Q: What is the target, and where does the binder sit?

A: It is a DUF7848 domain-containing protein from Streptomyces, possibly just one domain of it. A 64-residue minibinder lies against a site made of a helix, strands and loops. All structures and binding effects here are computed, with no experimental measurements behind them.

Q: The target sequence is: MWFSRRDRRADAAPMSHRMRCDLCRKKSEASVEFGRVQDWQLDHAARNPGHRQFTEILTRPWRTERQAVTIGVEITTVQGDGWYRTGECALCGHAGVAVHWIGSARAAGRSAHLFGCQDCVTSLHERVSGVARV

The starting binder, our first baseline, is: NDLTKLDETDKATIFQLPIELNGEPYYLIIGYSKKTGNLYFALIPADQDELIDEAVEELKEAIQ

This is the structural model for those sequences.
């Protein structure tokens, strides 16, 4: 499956504007500044008093990607007291406990959300902090 | 046992933890900040494990 997004990479063309006279079909130069194409429109109408209808052409780069690559990696952090709901902890299996949202992912066209209780989050912290200090 | 260190910088240590969600396998990628002690997470489907390297690099970038 394919998906589409705005192309915002540093080497992508910027969004740009053109104005087209609908009567004579002449066009302004492309510009990243709308004010410049509006100046052309007003000047064109002043020089051609019967030319009163215009269309804006907006150029906005897009790119496609195959679904086999997830769009971006979502990074989360867990705040101790700030974010709880009642649910099932995915790490220990306890139900009806307060859980934090830890992260989400998409796999095979579905979304998955990871929730963990405070005890499991604390245990992870102890495990990783102990290993990191060695 | 199942927690594996993937990378380390002067600011961060990055780990991998295999987990299961609704019968499906995932990797939980865990970043530990040496300065603050905060945990950062990225969740990766096991069938998209080519994204693990990207997750490691984004975690290192997020942990300054």

What does p.Leu3Pro do in the binder's N-terminal loop?

A: Predicted binding is about the same. Proline rests on target Arg127 and Val128 as leucine does. Only improvements change the baseline, so Leu3 stays.

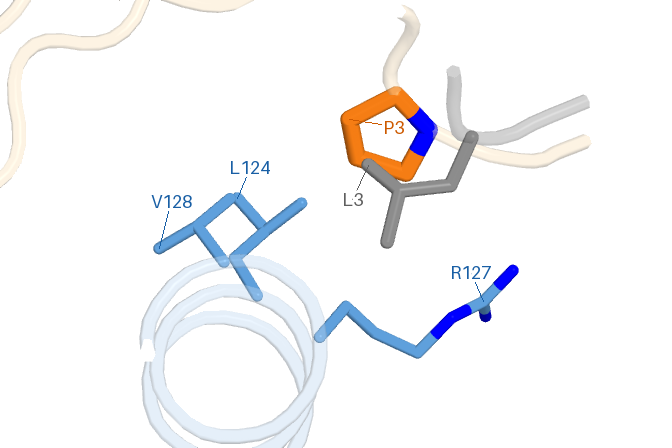
The p.Leu3Pro edit beside target Leu124, Arg127 and Val128, with the old side chain gray, the new one orange and target residues blue. The close-ups each come from a single predicted structure, whose polar contacts are dashed; a bond that most other predictions lack is treated as absent in the text.

Q: And p.Gly37His, in strand 4?

A: Predicted affinity hardly moves. The hydrogen bond to target His125 comes from the binder's backbone, which either residue supplies.

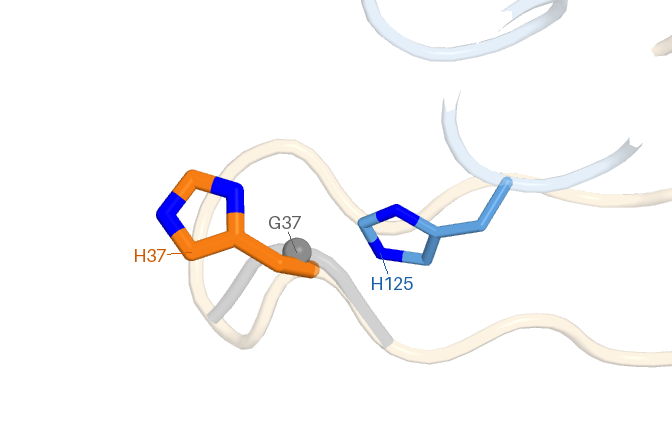
The p.Gly37His edit beside target His125.

Q: What about p.Leu43Ser, further along that strand?

A: This variant is predicted to bind worse. Leucine touches target Ser104, Ala105 and Leu114, whereas small, polar serine reaches only Ala105. Binder Leu28 also loses target Leu114, suggesting that this patch needs nonpolar cover.

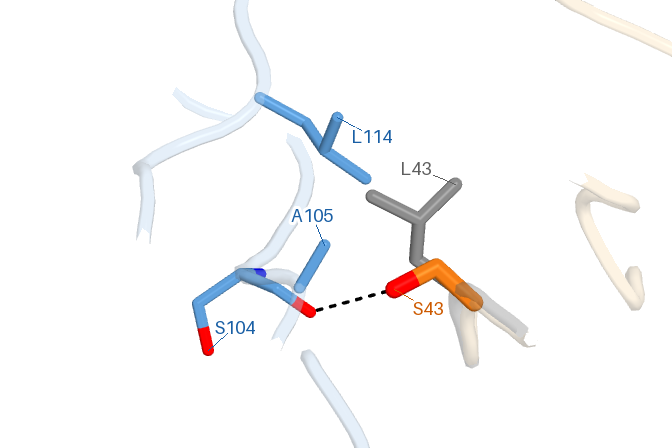
The p.Leu43Ser edit near target Ser104, Ala105 and Leu114, with the old binder laid onto the new pose.

Q: How does p.Leu39Met fare, also in strand 4?

A: The modelled interface improves, and this becomes the baseline. Methionine keeps the backbone hydrogen bond to target Thr77 and the packing on Leu124 and His125, and adds Val128. Binder Tyr32 gains target His125, and binder Phe41 gains target Leu124. The longer, flexible side chain probably fits the target helix more closely.

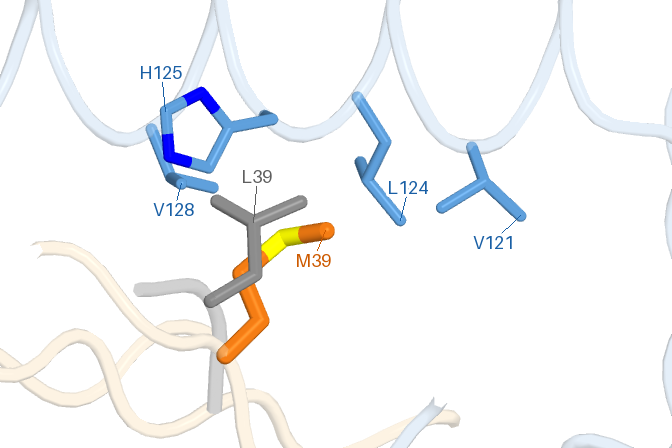
The p.Leu39Met edit with target Val121, Leu124, His125 and Val128.

Q: What happens with p.Asp47Asn, in a loop?

A: Predicted binding is essentially unchanged. Neutral asparagine gives up the salt bridge to target Arg110, so that charge pair seems dispensable.

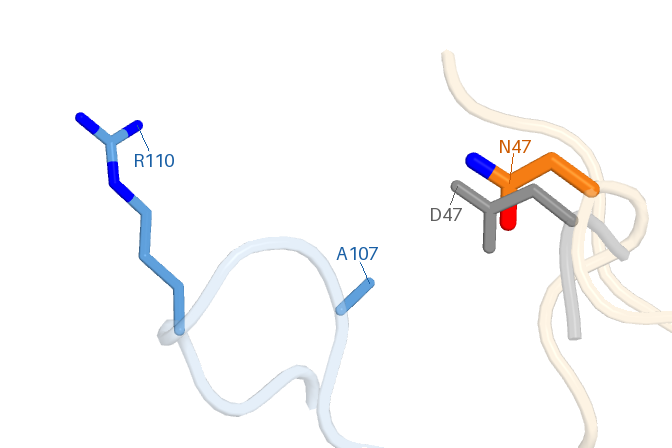
The p.Asp47Asn edit near target Ala107 and Arg110.

Q: And p.Thr13Tyr, in strand 2?

A: Predicted affinity stays level. Threonine has no lasting contact, while tyrosine lies on target Ala132 and hydrogen-bonds to its backbone. Binder Phe41 loses target Leu124, which may offset that gain.

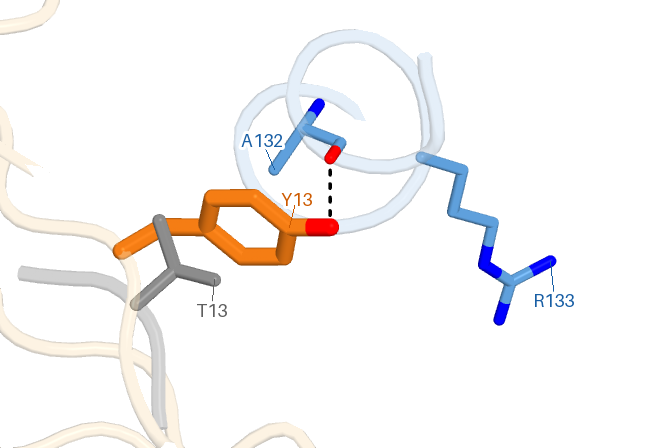
The p.Thr13Tyr edit beside target Ala132 and Arg133.

Q: What does p.Leu28Met do in strand 3?

A: Predicted binding is weaker. Both residues touch target Leu114, but binder Asn1 and Met39 lose their hydrogen bonds to target Arg127 and Thr77, and binder Ala55 leaves target Val73. The cost may therefore be indirect.

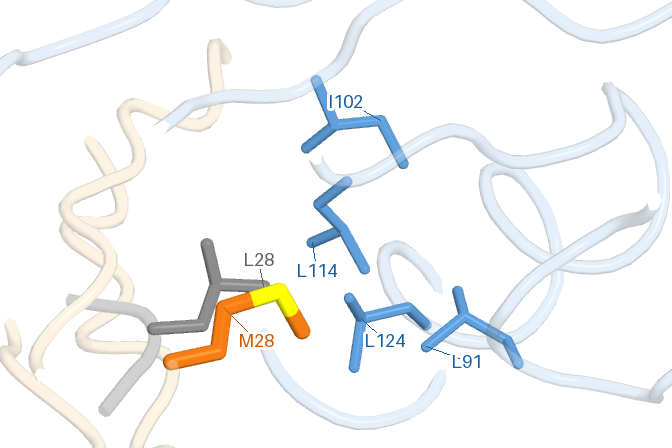
The p.Leu28Met edit among target Leu91, Ile102, Leu114 and Leu124.

Q: And p.Tyr32Glu, on the same strand?

A: The variant is predicted to bind far worse. Tyrosine covers target His125, Val128 and Ser129. Glutamate hydrogen-bonds to His125 and Ser129 and still touches Val128, but binder Met39 loses target Thr77 and Val128. Polar bonds apparently cannot replace the ring, perhaps because partly burying a charge is costly.

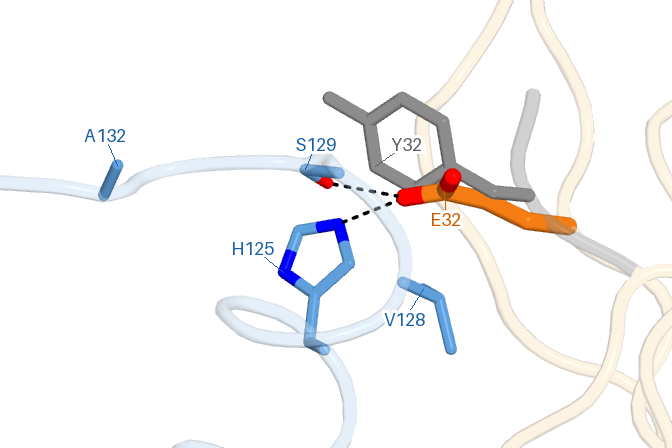
The p.Tyr32Glu edit with target His125, Val128, Ser129 and Ala132.

Q: What comes of p.Leu3Tyr?

A: Predicted affinity is lower. In this baseline leucine touches only target Arg127, and tyrosine adds Leu124 and Val128. However, binder Ile30 loses target Leu124, and binder Asn1 its bond to target Arg127. The ring may displace its neighbours.

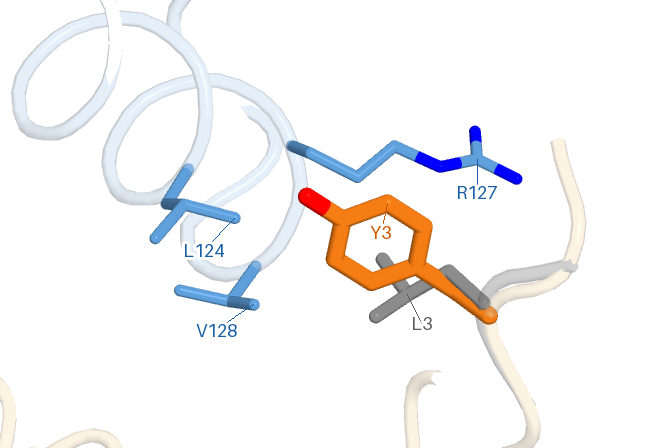
The p.Leu3Tyr edit beside target Leu124, Arg127 and Val128.

Q: How about p.Pro45Phe/p.Gln48Tyr, in strand 4 and the following loop?

A: The pair is predicted to bind more tightly and joins the baseline. Proline meets only target Ala105, while phenylalanine also spreads over Arg106, Ala107, Arg110, Ser111 and Ala112. Binder position 48 touches target Ala107 either way. The broad phenyl ring is a plausible cause, but neither edit appears alone, so the credit cannot be divided.

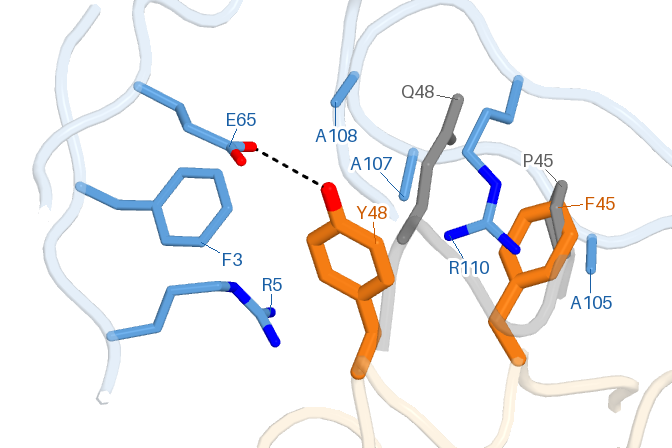
The p.Pro45Phe/p.Gln48Tyr edits with target residues including Ala105, Ala107, Ala108 and Arg110.

Q: And p.Phe41Leu/p.Leu43Pro, both in strand 4?

A: There is little change in predicted binding. Binder position 41 keeps its backbone pairing with target Thr76 and its packing on Val78 and Ile102, but loses Leu124. Proline trades target Ala105 for Gly103 and, unlike serine, retains Leu114, which may explain why it is tolerated.

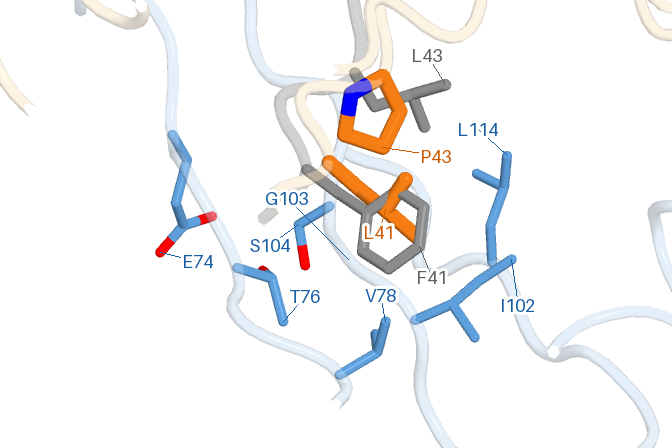
The p.Phe41Leu/p.Leu43Pro edits with target residues including Thr76, Val78, Ile102, Gly103 and Leu114.

Q: What about p.Thr13Trp/p.Glu54Leu, in strand 2 and the binder's helix?

A: The variant is predicted to bind about as well as the baseline. Tryptophan settles on target Ala132, which threonine only grazes. Leucine keeps glutamate's contact with target Val73 and adds Met1. Extra packing here seems to count for little.

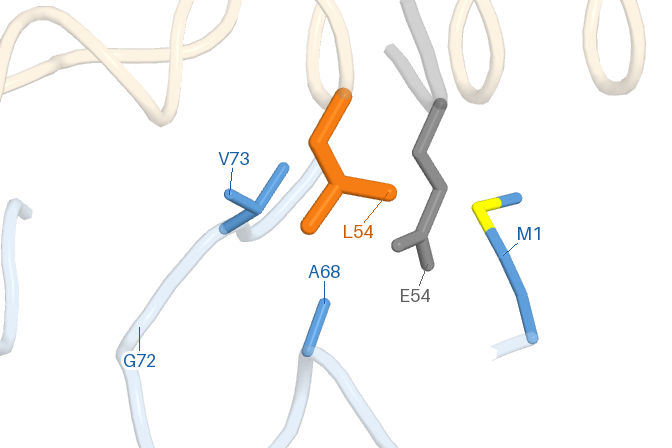
The p.Glu54Leu edit near target Met1, Ala68, Gly72 and Val73.

Q: What does p.Leu3Arg/p.Leu17Lys do, in the first loop and strand 2?

A: Predicted binding is far weaker. The binder cannot be placed reliably, so its new contacts are unknown. In the baseline, Leu3 lies on target Arg127 and Val128, and binder Leu17 skims target Leu124 and Arg127. Positive charges there could repel the arginine and spoil nonpolar packing, though neither edit can be singled out.

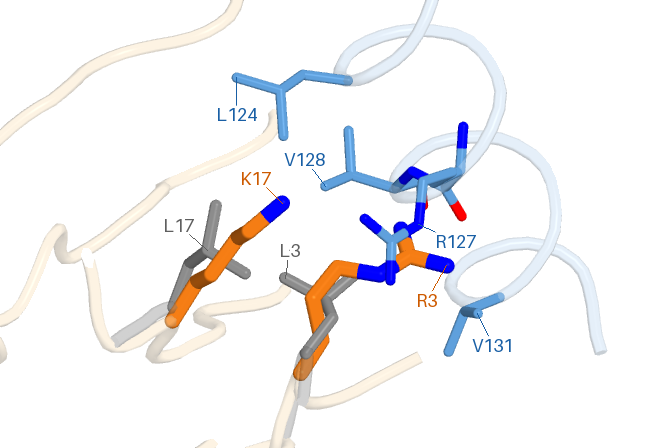
The p.Leu3Arg/p.Leu17Lys variant laid onto the earlier design's pose, near target Leu124, Arg127, Val128 and Val131.

Q: And p.Tyr40Gln, in strand 4?

A: Predicted affinity is similar. Glutamine keeps target Ile75 but loses Thr77, as does the backbone of binder Met39. This ring appears unnecessary.

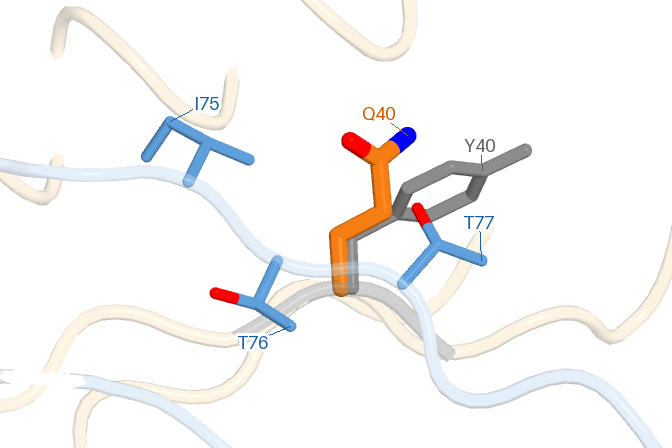
The p.Tyr40Gln edit beside target Ile75, Thr76 and Thr77.

Q: How does p.Gly37Phe/p.Glu58Ala fare, in strand 4 and the helix?

A: The modelled interface is no better or worse. Phenylalanine just keeps the backbone bond to target His125. Alanine sits on target Ile75, where glutamate merely brushes Val73 and Ile75.

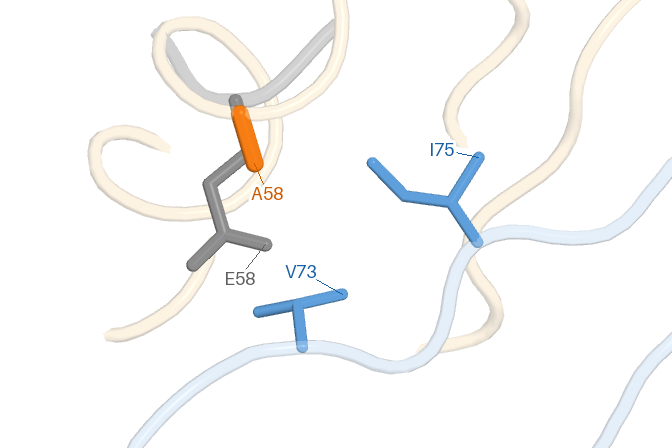
The p.Glu58Ala edit near target Val73 and Ile75.

Q: What about p.Leu51Asn/p.Leu59Met, both in the helix?

A: Predicted binding holds steady. Asparagine largely lets go of target Ile71, while methionine takes over leucine's contact with target Ile75.

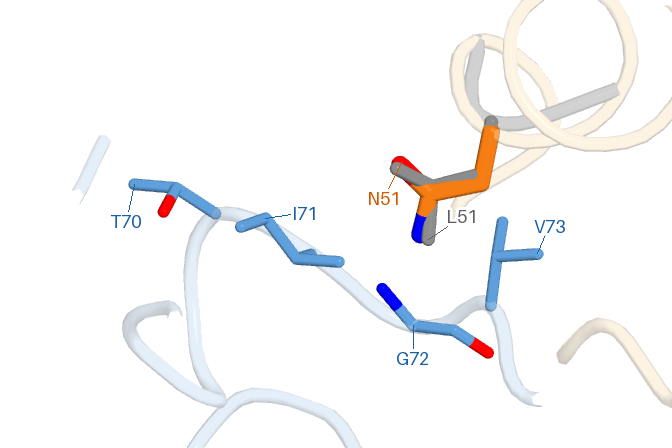
The p.Leu51Asn edit with target Thr70, Ile71, Gly72 and Val73.

Q: And p.Glu58Gln?

A: It makes no real difference to predicted affinity. Glutamine lies closer against target Val73 and Ile75, while binder Tyr26 loses target Ala105.

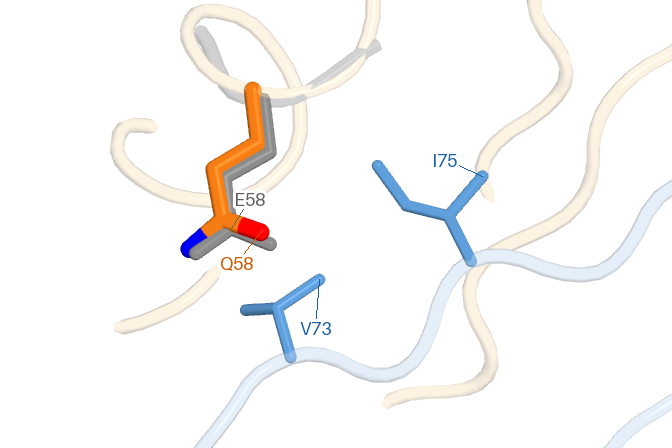
The p.Glu58Gln edit beside target Val73 and Ile75.

Q: What happens with p.Leu21Ser, in strand 2?

A: Predicted binding is stronger, and the edit enters the baseline. Leucine only grazes target Ala90, Ala112, His113 and Leu114, whereas serine sits against Leu114. Binder Leu17, Tyr26 and Tyr48 gain target Leu124, Leu114 and Ala108 respectively, while binder Leu28, Met39 and Glu54 lose target Leu114, Thr77 and Val73. A smaller side chain may let the sheet settle differently, but these mixed changes leave the cause uncertain.

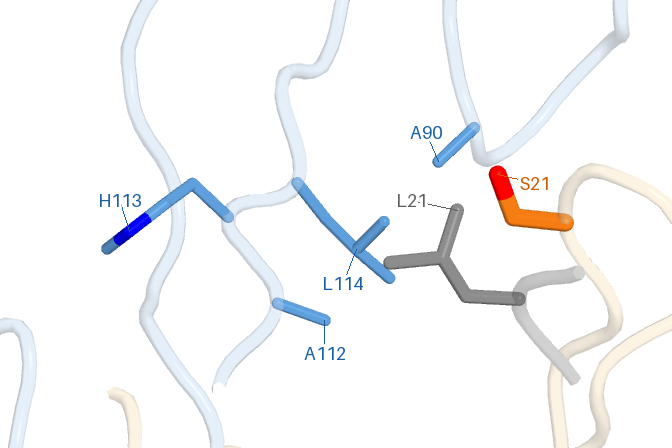
The p.Leu21Ser edit among target Ala90, Ala112, His113 and Leu114.

Q: And p.Asn38Lys/p.Glu58Asp, in strand 4 and the helix?

A: Predicted binding is much the same. Lysine reaches target Gln79, where asparagine has no stable partner, and aspartate stays as marginal as glutamate.

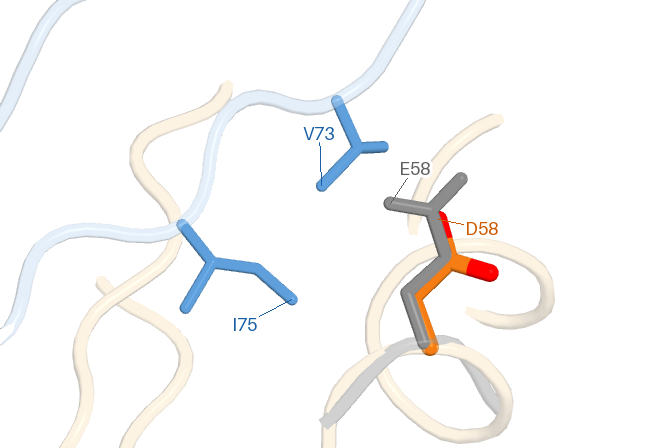
The p.Glu58Asp edit near target Val73 and Ile75, with the old binder laid onto the new pose.

Q: Which design comes out best overall?

A: The one carrying p.Leu21Ser/p.Leu39Met/p.Pro45Phe/p.Gln48Tyr. It is predicted to bind far better than the start, and its interface is modelled with confidence.

Its sequence is: NDLTKLDETDKATIFQLPIESNGEPYYLIIGYSKKTGNMYFALIFADYDELIDEAVEELKEAIQ

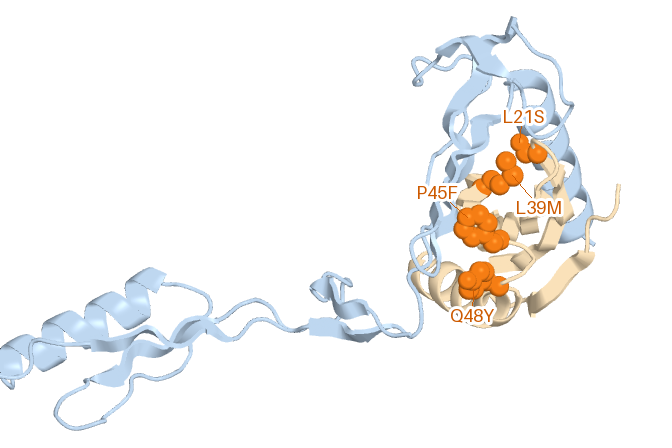
The whole final complex, with the target pale blue, the binder pale orange and side chains that differ from the start as orange spheres.

Q: So what does this target want from a binder?

A: The predictions favor nonpolar cover on two patches. The target helix, around Leu124, His125 and Val128, is met by binder Leu3, Phe15, Leu17, Ile30, Tyr32, Met39 and Phe41. Flexible methionine is preferred to leucine at 39, and aromatic tyrosine strongly to glutamate at 32.

On the target strands, from Gly103 to Leu114, they favor a nonpolar residue at binder position 43, leucine over methionine at 28, small serine at 21, and Phe45 with Tyr48 as a pair. Binder Tyr26 also covers this patch.

Edits in the binder's helix bring no predicted gain, and its partner segment is less settled: binder Phe41 pairs with target Thr76 at the start but Gly72 in the final design. The changes to avoid are glutamate at 32, positive charges at 3 and 17 together, serine at 43, tyrosine at 3 and methionine at 28. An added contact alone does not ensure higher predicted affinity, so each edit needs judging alongside what its neighbours gain or lose.